Scientist: The target is the ATP-dependent Clp protease adapter protein ClpS from Bordetella bronchiseptica: MSSTLDTQHDVVVEKQPARTAPPPMYQVVLLNDDYTPMEFVVKVLQKFFGKNSEDATRIMLQVHHEGRAVCGVYPRDLAATRIAQVSQYARARQHPLQCIMEPA

The starting nanobody, numbered sequentially along its chain, is: QVQLVESGGGLVQAGGSLRLSCAASGFTVSDYYNAWFRRAPGKEREFVAAISPGSGSTFYTDSVKGRFTISRDHAKNTVSLQMNSLRPEDTAVYYCATVDFEELKIYWGQGTRVTVSA

Modelled complex:
Amino acid sequence: MSSTLDTQHDVVVEKQPARTAPPPMYQVVLLNDDYTPMEFVVKVLQKFFGKNSEDATRIMLQVHHEGRAVCGVYPRDLAATRIAQVSQYARARQHPLQCIMEPA
Amino acid sequence: QVQLVESGGGLVQAGGSLRLSCAASGFTVSDYYNAWFRRAPGKEREFVAAISPGSGSTFYTDSVKGRFTISRDHAKNTVSLQMNSLRPEDTAVYYCATVDFEELKIYWGQGTRVTVSA
């Protein structure tokens, strides 16, 4: 496990060189609709985005309140994979839930 | 300091009714989403109902629609959950919650136990 924030404070700690360019990142976004049941949205957030029940519910309420909410941030290929998984899952259960990606 | 105190839980027969109340202090209930969650034995907390800030639009998980009603009383600064046609599967500890999207926090009460006997 990486200590991502981490720092040892009594010595000179060399930072990771900034010259490494991260891959372009995309945020995956759920959009509000009037038909997809709330518990289905919660299930999607738990199953495909790893949210616990409480965070999934908060994000679901944000979708209703703001019309949209970010579910996660991924490299392009993984974001596309998550979108495809969500879309297939929703359509198989006759829900119009829309999931898109946007540059982060 | 935000505080939420639930009351009104108890033992009730299936088909009966119960009214839960949540007294809020440290904020005005109509300024935030207020919600009820529940945790059944051996399960995670799950969403039950919410009421939006301002307009008071309400949202319910499918299993309680038509049976439960969330409401608030601005003068008393309380949120309530009227639970009708109770079923044994409604047995849980019920938690009042306030959702602050600006600070990305959920504030929780301590919970009130509801037991529905067959």

All structures and effects of sequence changes here come from computational prediction, not measurement.

Does Y33L, in CDR1, make the binder stick better?

Colleague: Y33 rests against the target's L61 and H65. Yes, predicted binding improves, and this mutant becomes the reference. Leucine keeps both contacts and binder F47 reaches target L61, though binder R45 loses its bonds to target S53 and E54. That trade does not clearly explain the gain.

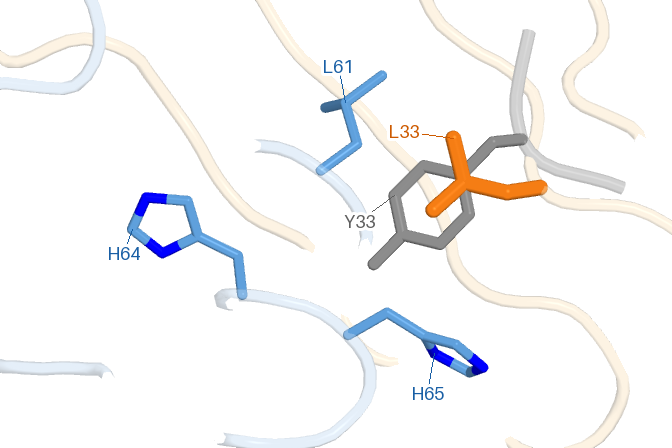
Y33L near target L61, H64 and H65, with the old side chain gray, the new one orange and target residues blue. Here and below, any dashes link polar atoms that lie close in one sampled model; the text goes by what most predictions agree on, which may be fewer bonds.

Scientist: Does the CDR3 double mutant L104Q, I106H gain or lose affinity?

Colleague: Both old residues touch target R58, and I106 also meets target E54 and T57. Predicted affinity is conserved, so the reference stays. Q104 still touches R58, while H106 hydrogen-bonds to R58 and the E54 backbone. Those bonds may only repay the cost of displacing water.

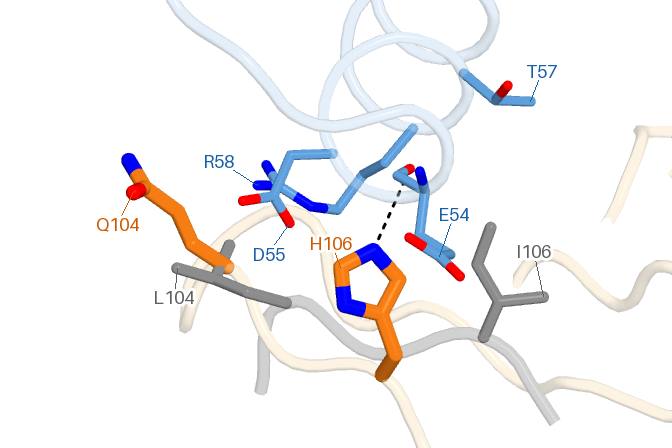
L104Q and I106H beside target E54, D55, T57 and R58.

Scientist: Is L104E a stronger or weaker binder than the reference?

Colleague: L104 lies against target R58. The mutant is predicted to be stronger, and it is carried forward. Glutamate keeps that contact. A negative charge beside arginine seems a natural fit, but no salt bridge appears, so the cause is uncertain.

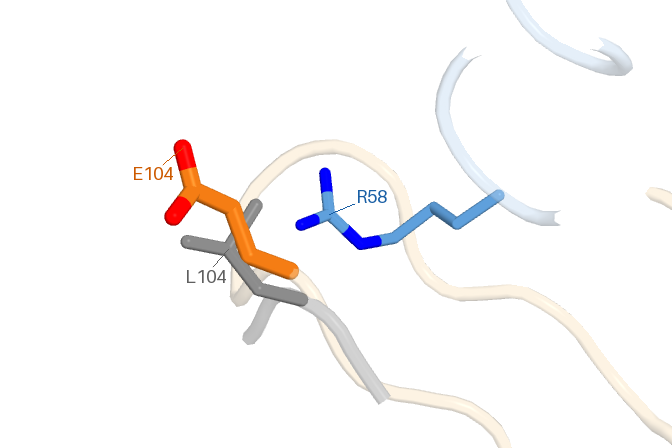
L104E beside target R58.

Scientist: What is the expected effect of I106R?

Colleague: In this reference, I106 touches target E54. The substitution is expected to diminish binding greatly. The complex cannot be modelled reliably, so there are no new contacts to read. Possibly a long, positive side chain is unwelcome so near target R58.

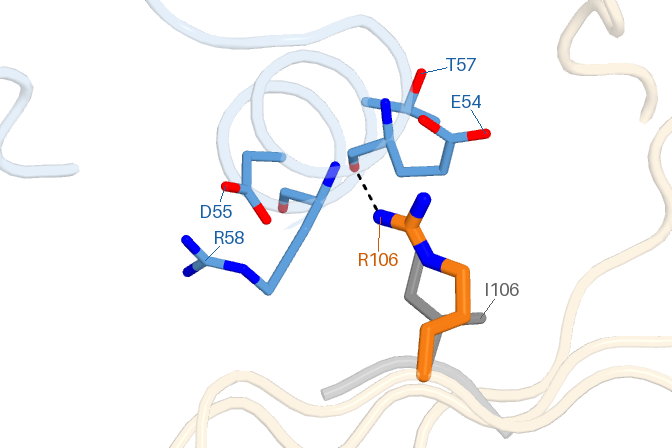
I106R with target E54, D55, T57 and R58.

Scientist: What would S52Q, in CDR2, do to binding strength?

Colleague: S52 hydrogen-bonds to target H65. Probably nothing changes, by the prediction. Glutamine keeps that bond and adds one to the backbone of target H64, a benefit perhaps offset by holding a more flexible side chain still.

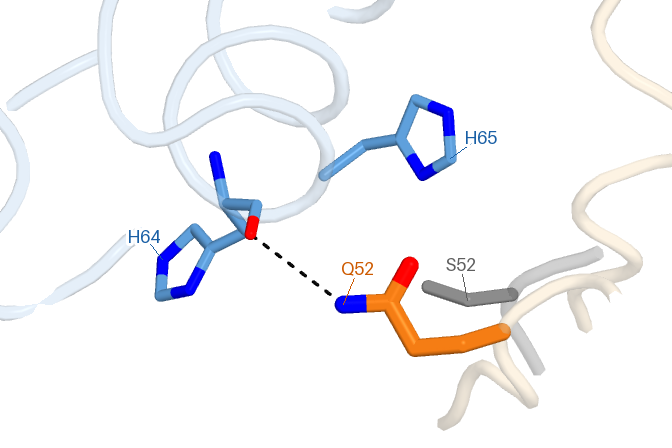
S52Q next to target H64 and H65.

Scientist: Does E104P make the binder hold on better?

Colleague: E104 sits against target R58. No, predicted binding stays roughly where it was. Proline also touches R58, while binder I106 loses target E54. Evidently this position can manage without a negative charge.

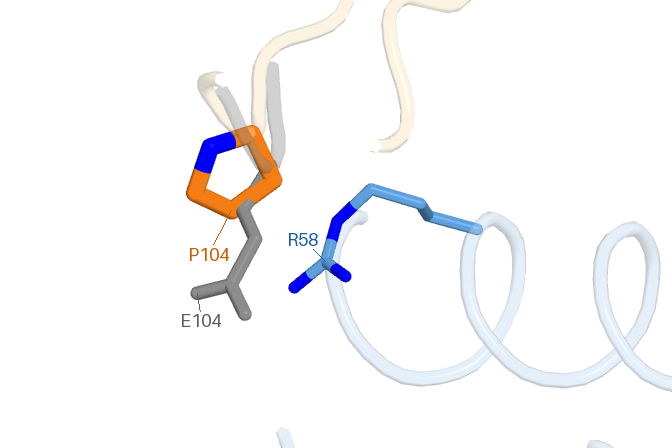
E104P alongside target R58.

Scientist: Does V99E, in CDR3, gain or lose affinity?

Colleague: V99 also contacts target R58. The mutant loses a great deal of predicted affinity, and no reliable bound arrangement emerges. Despite the nearby arginine, this site may be too enclosed for a charged group that must shed its water.

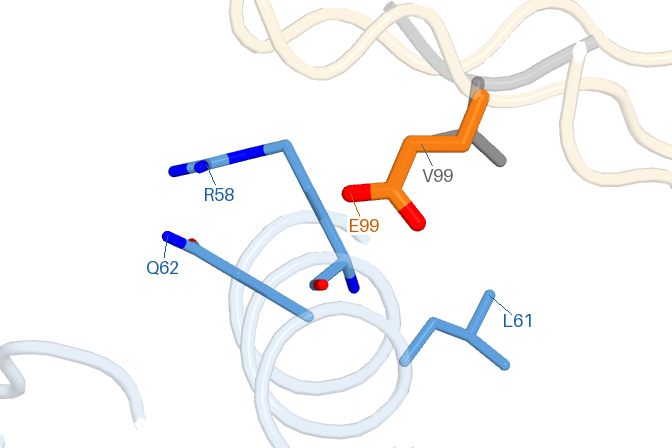
V99E with target R58, L61 and Q62.

Scientist: Which describes F101W better, stronger or weaker?

Colleague: F101, in CDR3, spans R58, L61, Q62 and H65 on a helical face of the target. The prediction is a weaker binder. Tryptophan keeps only Q62 and H65, and binder L33 shifts from L61 to H65. The larger ring probably fits this surface less closely.

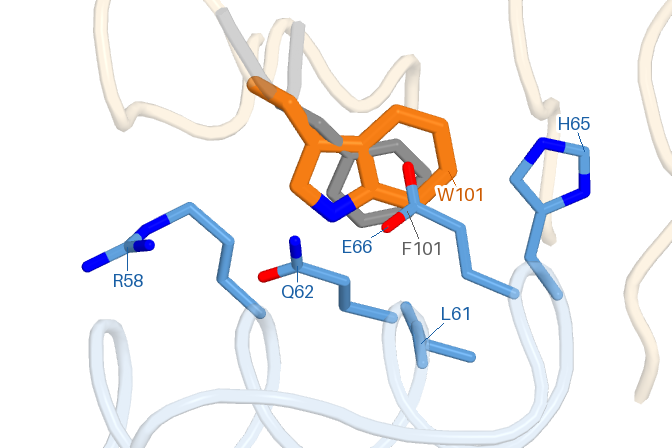
F101W among target R58, L61, Q62, H65 and E66.

Scientist: What effect is expected from S52T together with E104R?

Colleague: S52 bonds to target H65, and E104 touches target R58. The pair is expected to diminish binding. Threonine contacts H65 without the hydrogen bond, and R104 brings positive charge close to R58. Either could be responsible.

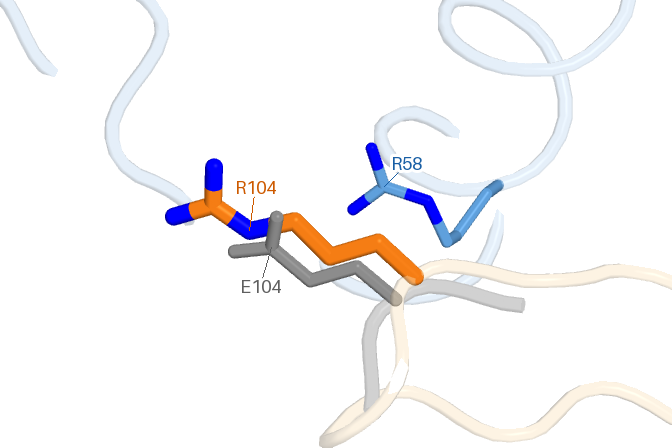
E104R near target R58.

Scientist: What would you expect E104D to do?

Colleague: It shortens the side chain lying against target R58, and the prediction is that it probably weakens binding. Aspartate forms a salt bridge with R58, but binder L33 loses target L61. A new salt bridge need not improve the interface as a whole.

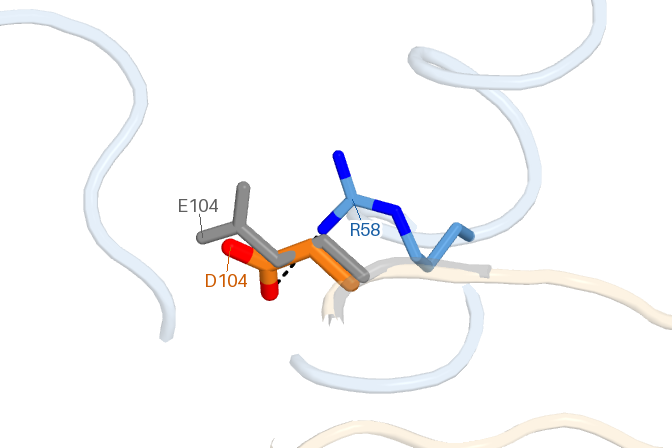
E104D next to target R58.

Scientist: Does S52L make the binder stick better?

Colleague: Serine supplies the hydrogen bond to target H65. No, predicted binding gets worse. Leucine touches H65, but its side chain cannot hydrogen-bond, which may account for the decline. The binder's F47 and E104 also lose contact with target M60 and R58, respectively.

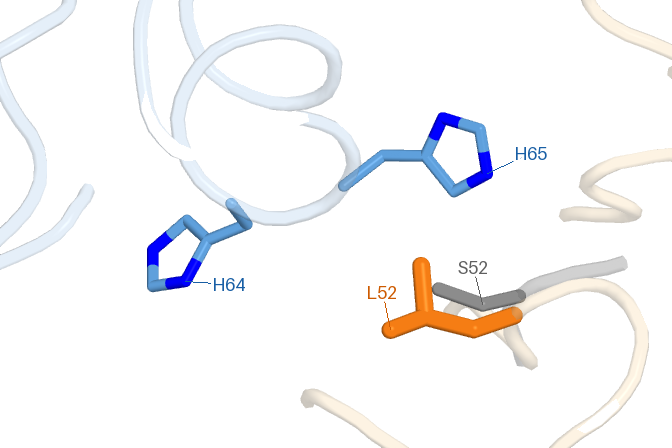
S52L beside target H64 and H65.

Scientist: Is affinity gained or lost with E104Q?

Colleague: The glutamate's partner is target R58. Affinity is predicted to be lost. Glutamine maintains that contact, while binder F59 parts from target M38. Removing the charge is an incomplete explanation, since uncharged proline is tolerated here.

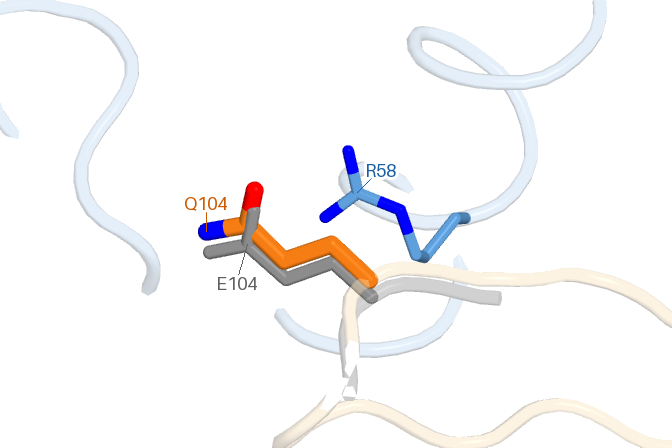
E104Q with target R58.

Scientist: Is the CDR3 mutant E102K stronger or weaker?

Colleague: E102 has no lasting contact with the target. The mutant is predicted to bind equivalently. Lysine finds no stable partner either, which is probably why even a charge reversal matters so little.

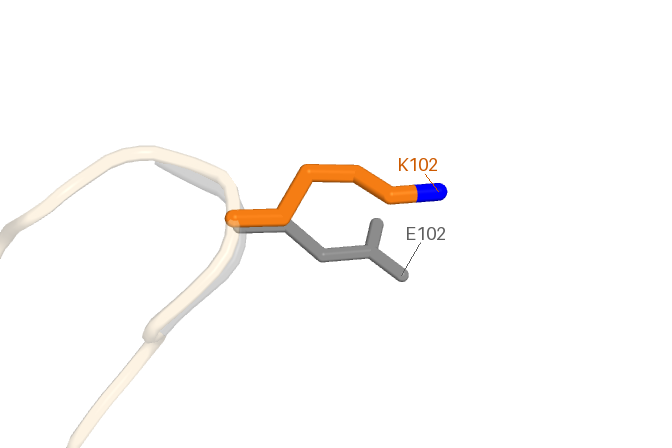
E102K, with no target residue near enough to draw.

Scientist: What is the expected effect of S52K?

Colleague: The reference still has serine bonded to target H65. The substitution is expected to have no real effect. Lysine bonds to the backbone of target H64 instead. As with glutamine, keeping a hydrogen bond here may make a longer side chain acceptable.

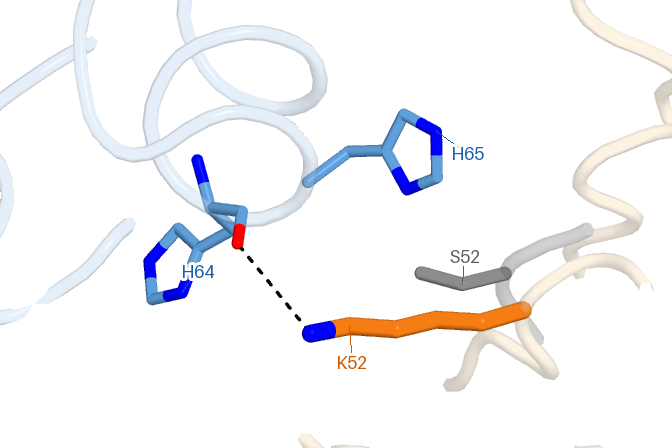
S52K near target H64 and H65.

Scientist: What would F101L do to binding strength?

Colleague: The phenylalanine covers target R58, L61, Q62 and H65. Replacing it probably weakens binding, according to the prediction. Leucine reaches only Q62. Taken with tryptophan, this suggests that the site depends on the phenyl ring's size and shape as well as its hydrophobicity.

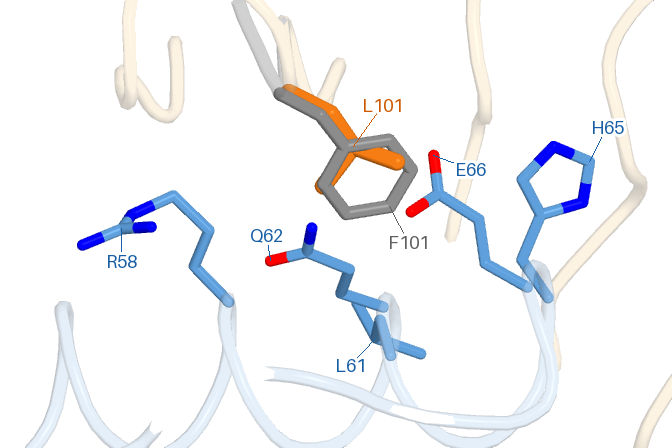
F101L among target R58, L61, Q62, H65 and E66.

Scientist: Do L33Y and V99I together make the binder stick better?

Colleague: L33 touches target L61, and V99 touches target R58. Yes, predicted binding improves greatly, making this the new reference. The restored tyrosine meets both L61 and H65, and isoleucine stays against R58. Binder R45 regains its bonds to target S53 and E54, although binder S52 loses its bond to H65. Isoleucine may fill space better, or the two residues may cooperate. Neither substitution appears alone in this background, so the credit goes to the pair.

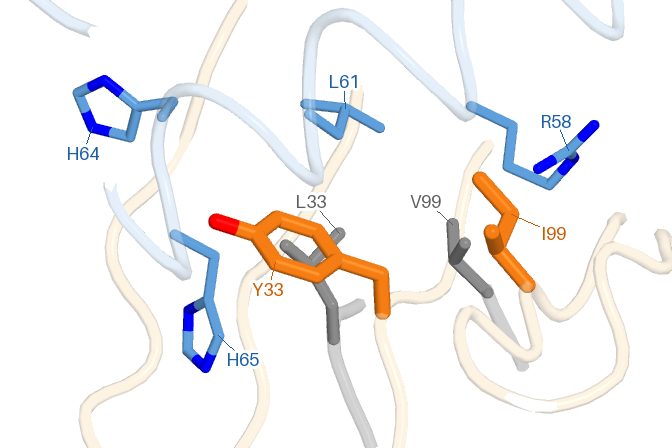
L33Y and V99I with target R58, L61, H64 and H65.

Scientist: Does E104G gain or lose affinity against that reference?

Colleague: E104 still leans on target R58. Computed affinity is conserved, and glutamate stays. Glycine only grazes R58, while binder F59 picks up target L61. The side chain at 104 appears dispensable in this background.

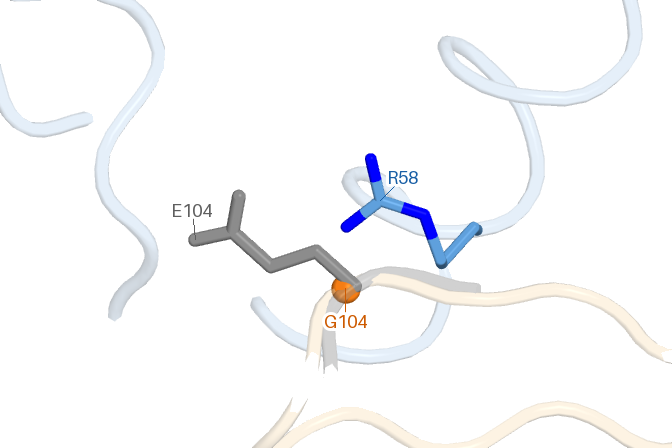
E104G beside target R58.

Scientist: Is the CDR1 double mutant V29L, Y33F stronger or weaker?

Colleague: V29 makes no consistent target contact, while Y33 meets target L61 and H65. Neither, as modelled binding is equivalent. L29 stays off the interface and phenylalanine keeps both contacts, suggesting that the tyrosine hydroxyl contributes little.

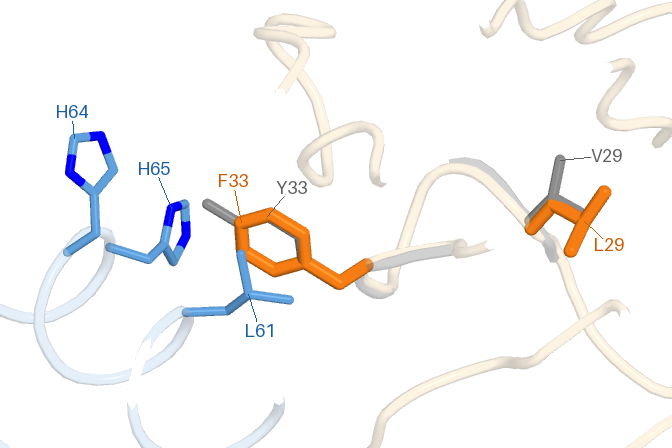
V29L and Y33F with target L61, H64 and H65.

Scientist: Which design ranks highest overall?

Colleague: The one with V99I and L104E, and tyrosine back at 33. It is predicted to bind far better than the start, with a confidently modelled interface: QVQLVESGGGLVQAGGSLRLSCAASGFTVSDYYNAWFRRAPGKEREFVAAISPGSGSTFYTDSVKGRFTISRDHAKNTVSLQMNSLRPEDTAVYYCATIDFEEEKIYWGQGTRVTVSA

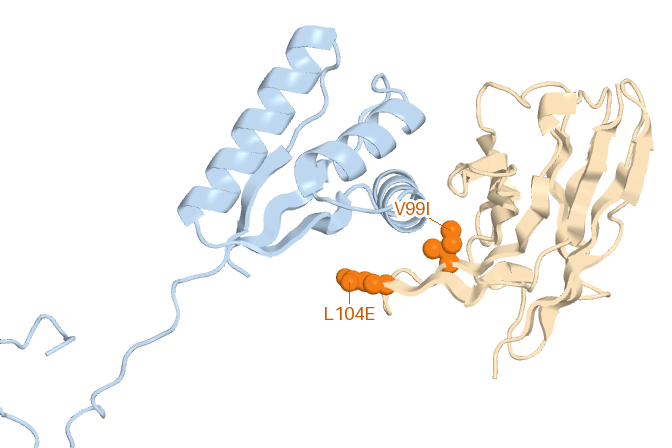
The final complex, with the target pale blue, the binder pale orange and side chains that differ from the start as orange spheres.

Scientist: What does this target want from a binder?

Colleague: The predictions favor close hydrophobic packing along the target's helical R58, L61, Q62 and H65. Binder F101 spans all four and outranks both leucine and tryptophan. The best design pairs I99, against R58, with an aromatic ring at 33, against L61 and H65. Binder I106 lies on target E54 and R58. The framework extends the interface, with F37, F47 and W108 around target E54 and T57, and R45 salt-bridged to E54, while F59 in CDR2 covers target M38 and H64. No mutant tests those five positions.

At binder position 52, the predictions favor serine, glutamine or lysine over leucine. At 104, they favor glutamate over leucine, aspartate and glutamine, yet proline and glycine do about as well, so charge alone is no guide. Above all, they argue against glutamate at 99 and arginine at 106, where replacing a hydrophobic side chain near target R58 with a charged one brings the largest predicted losses.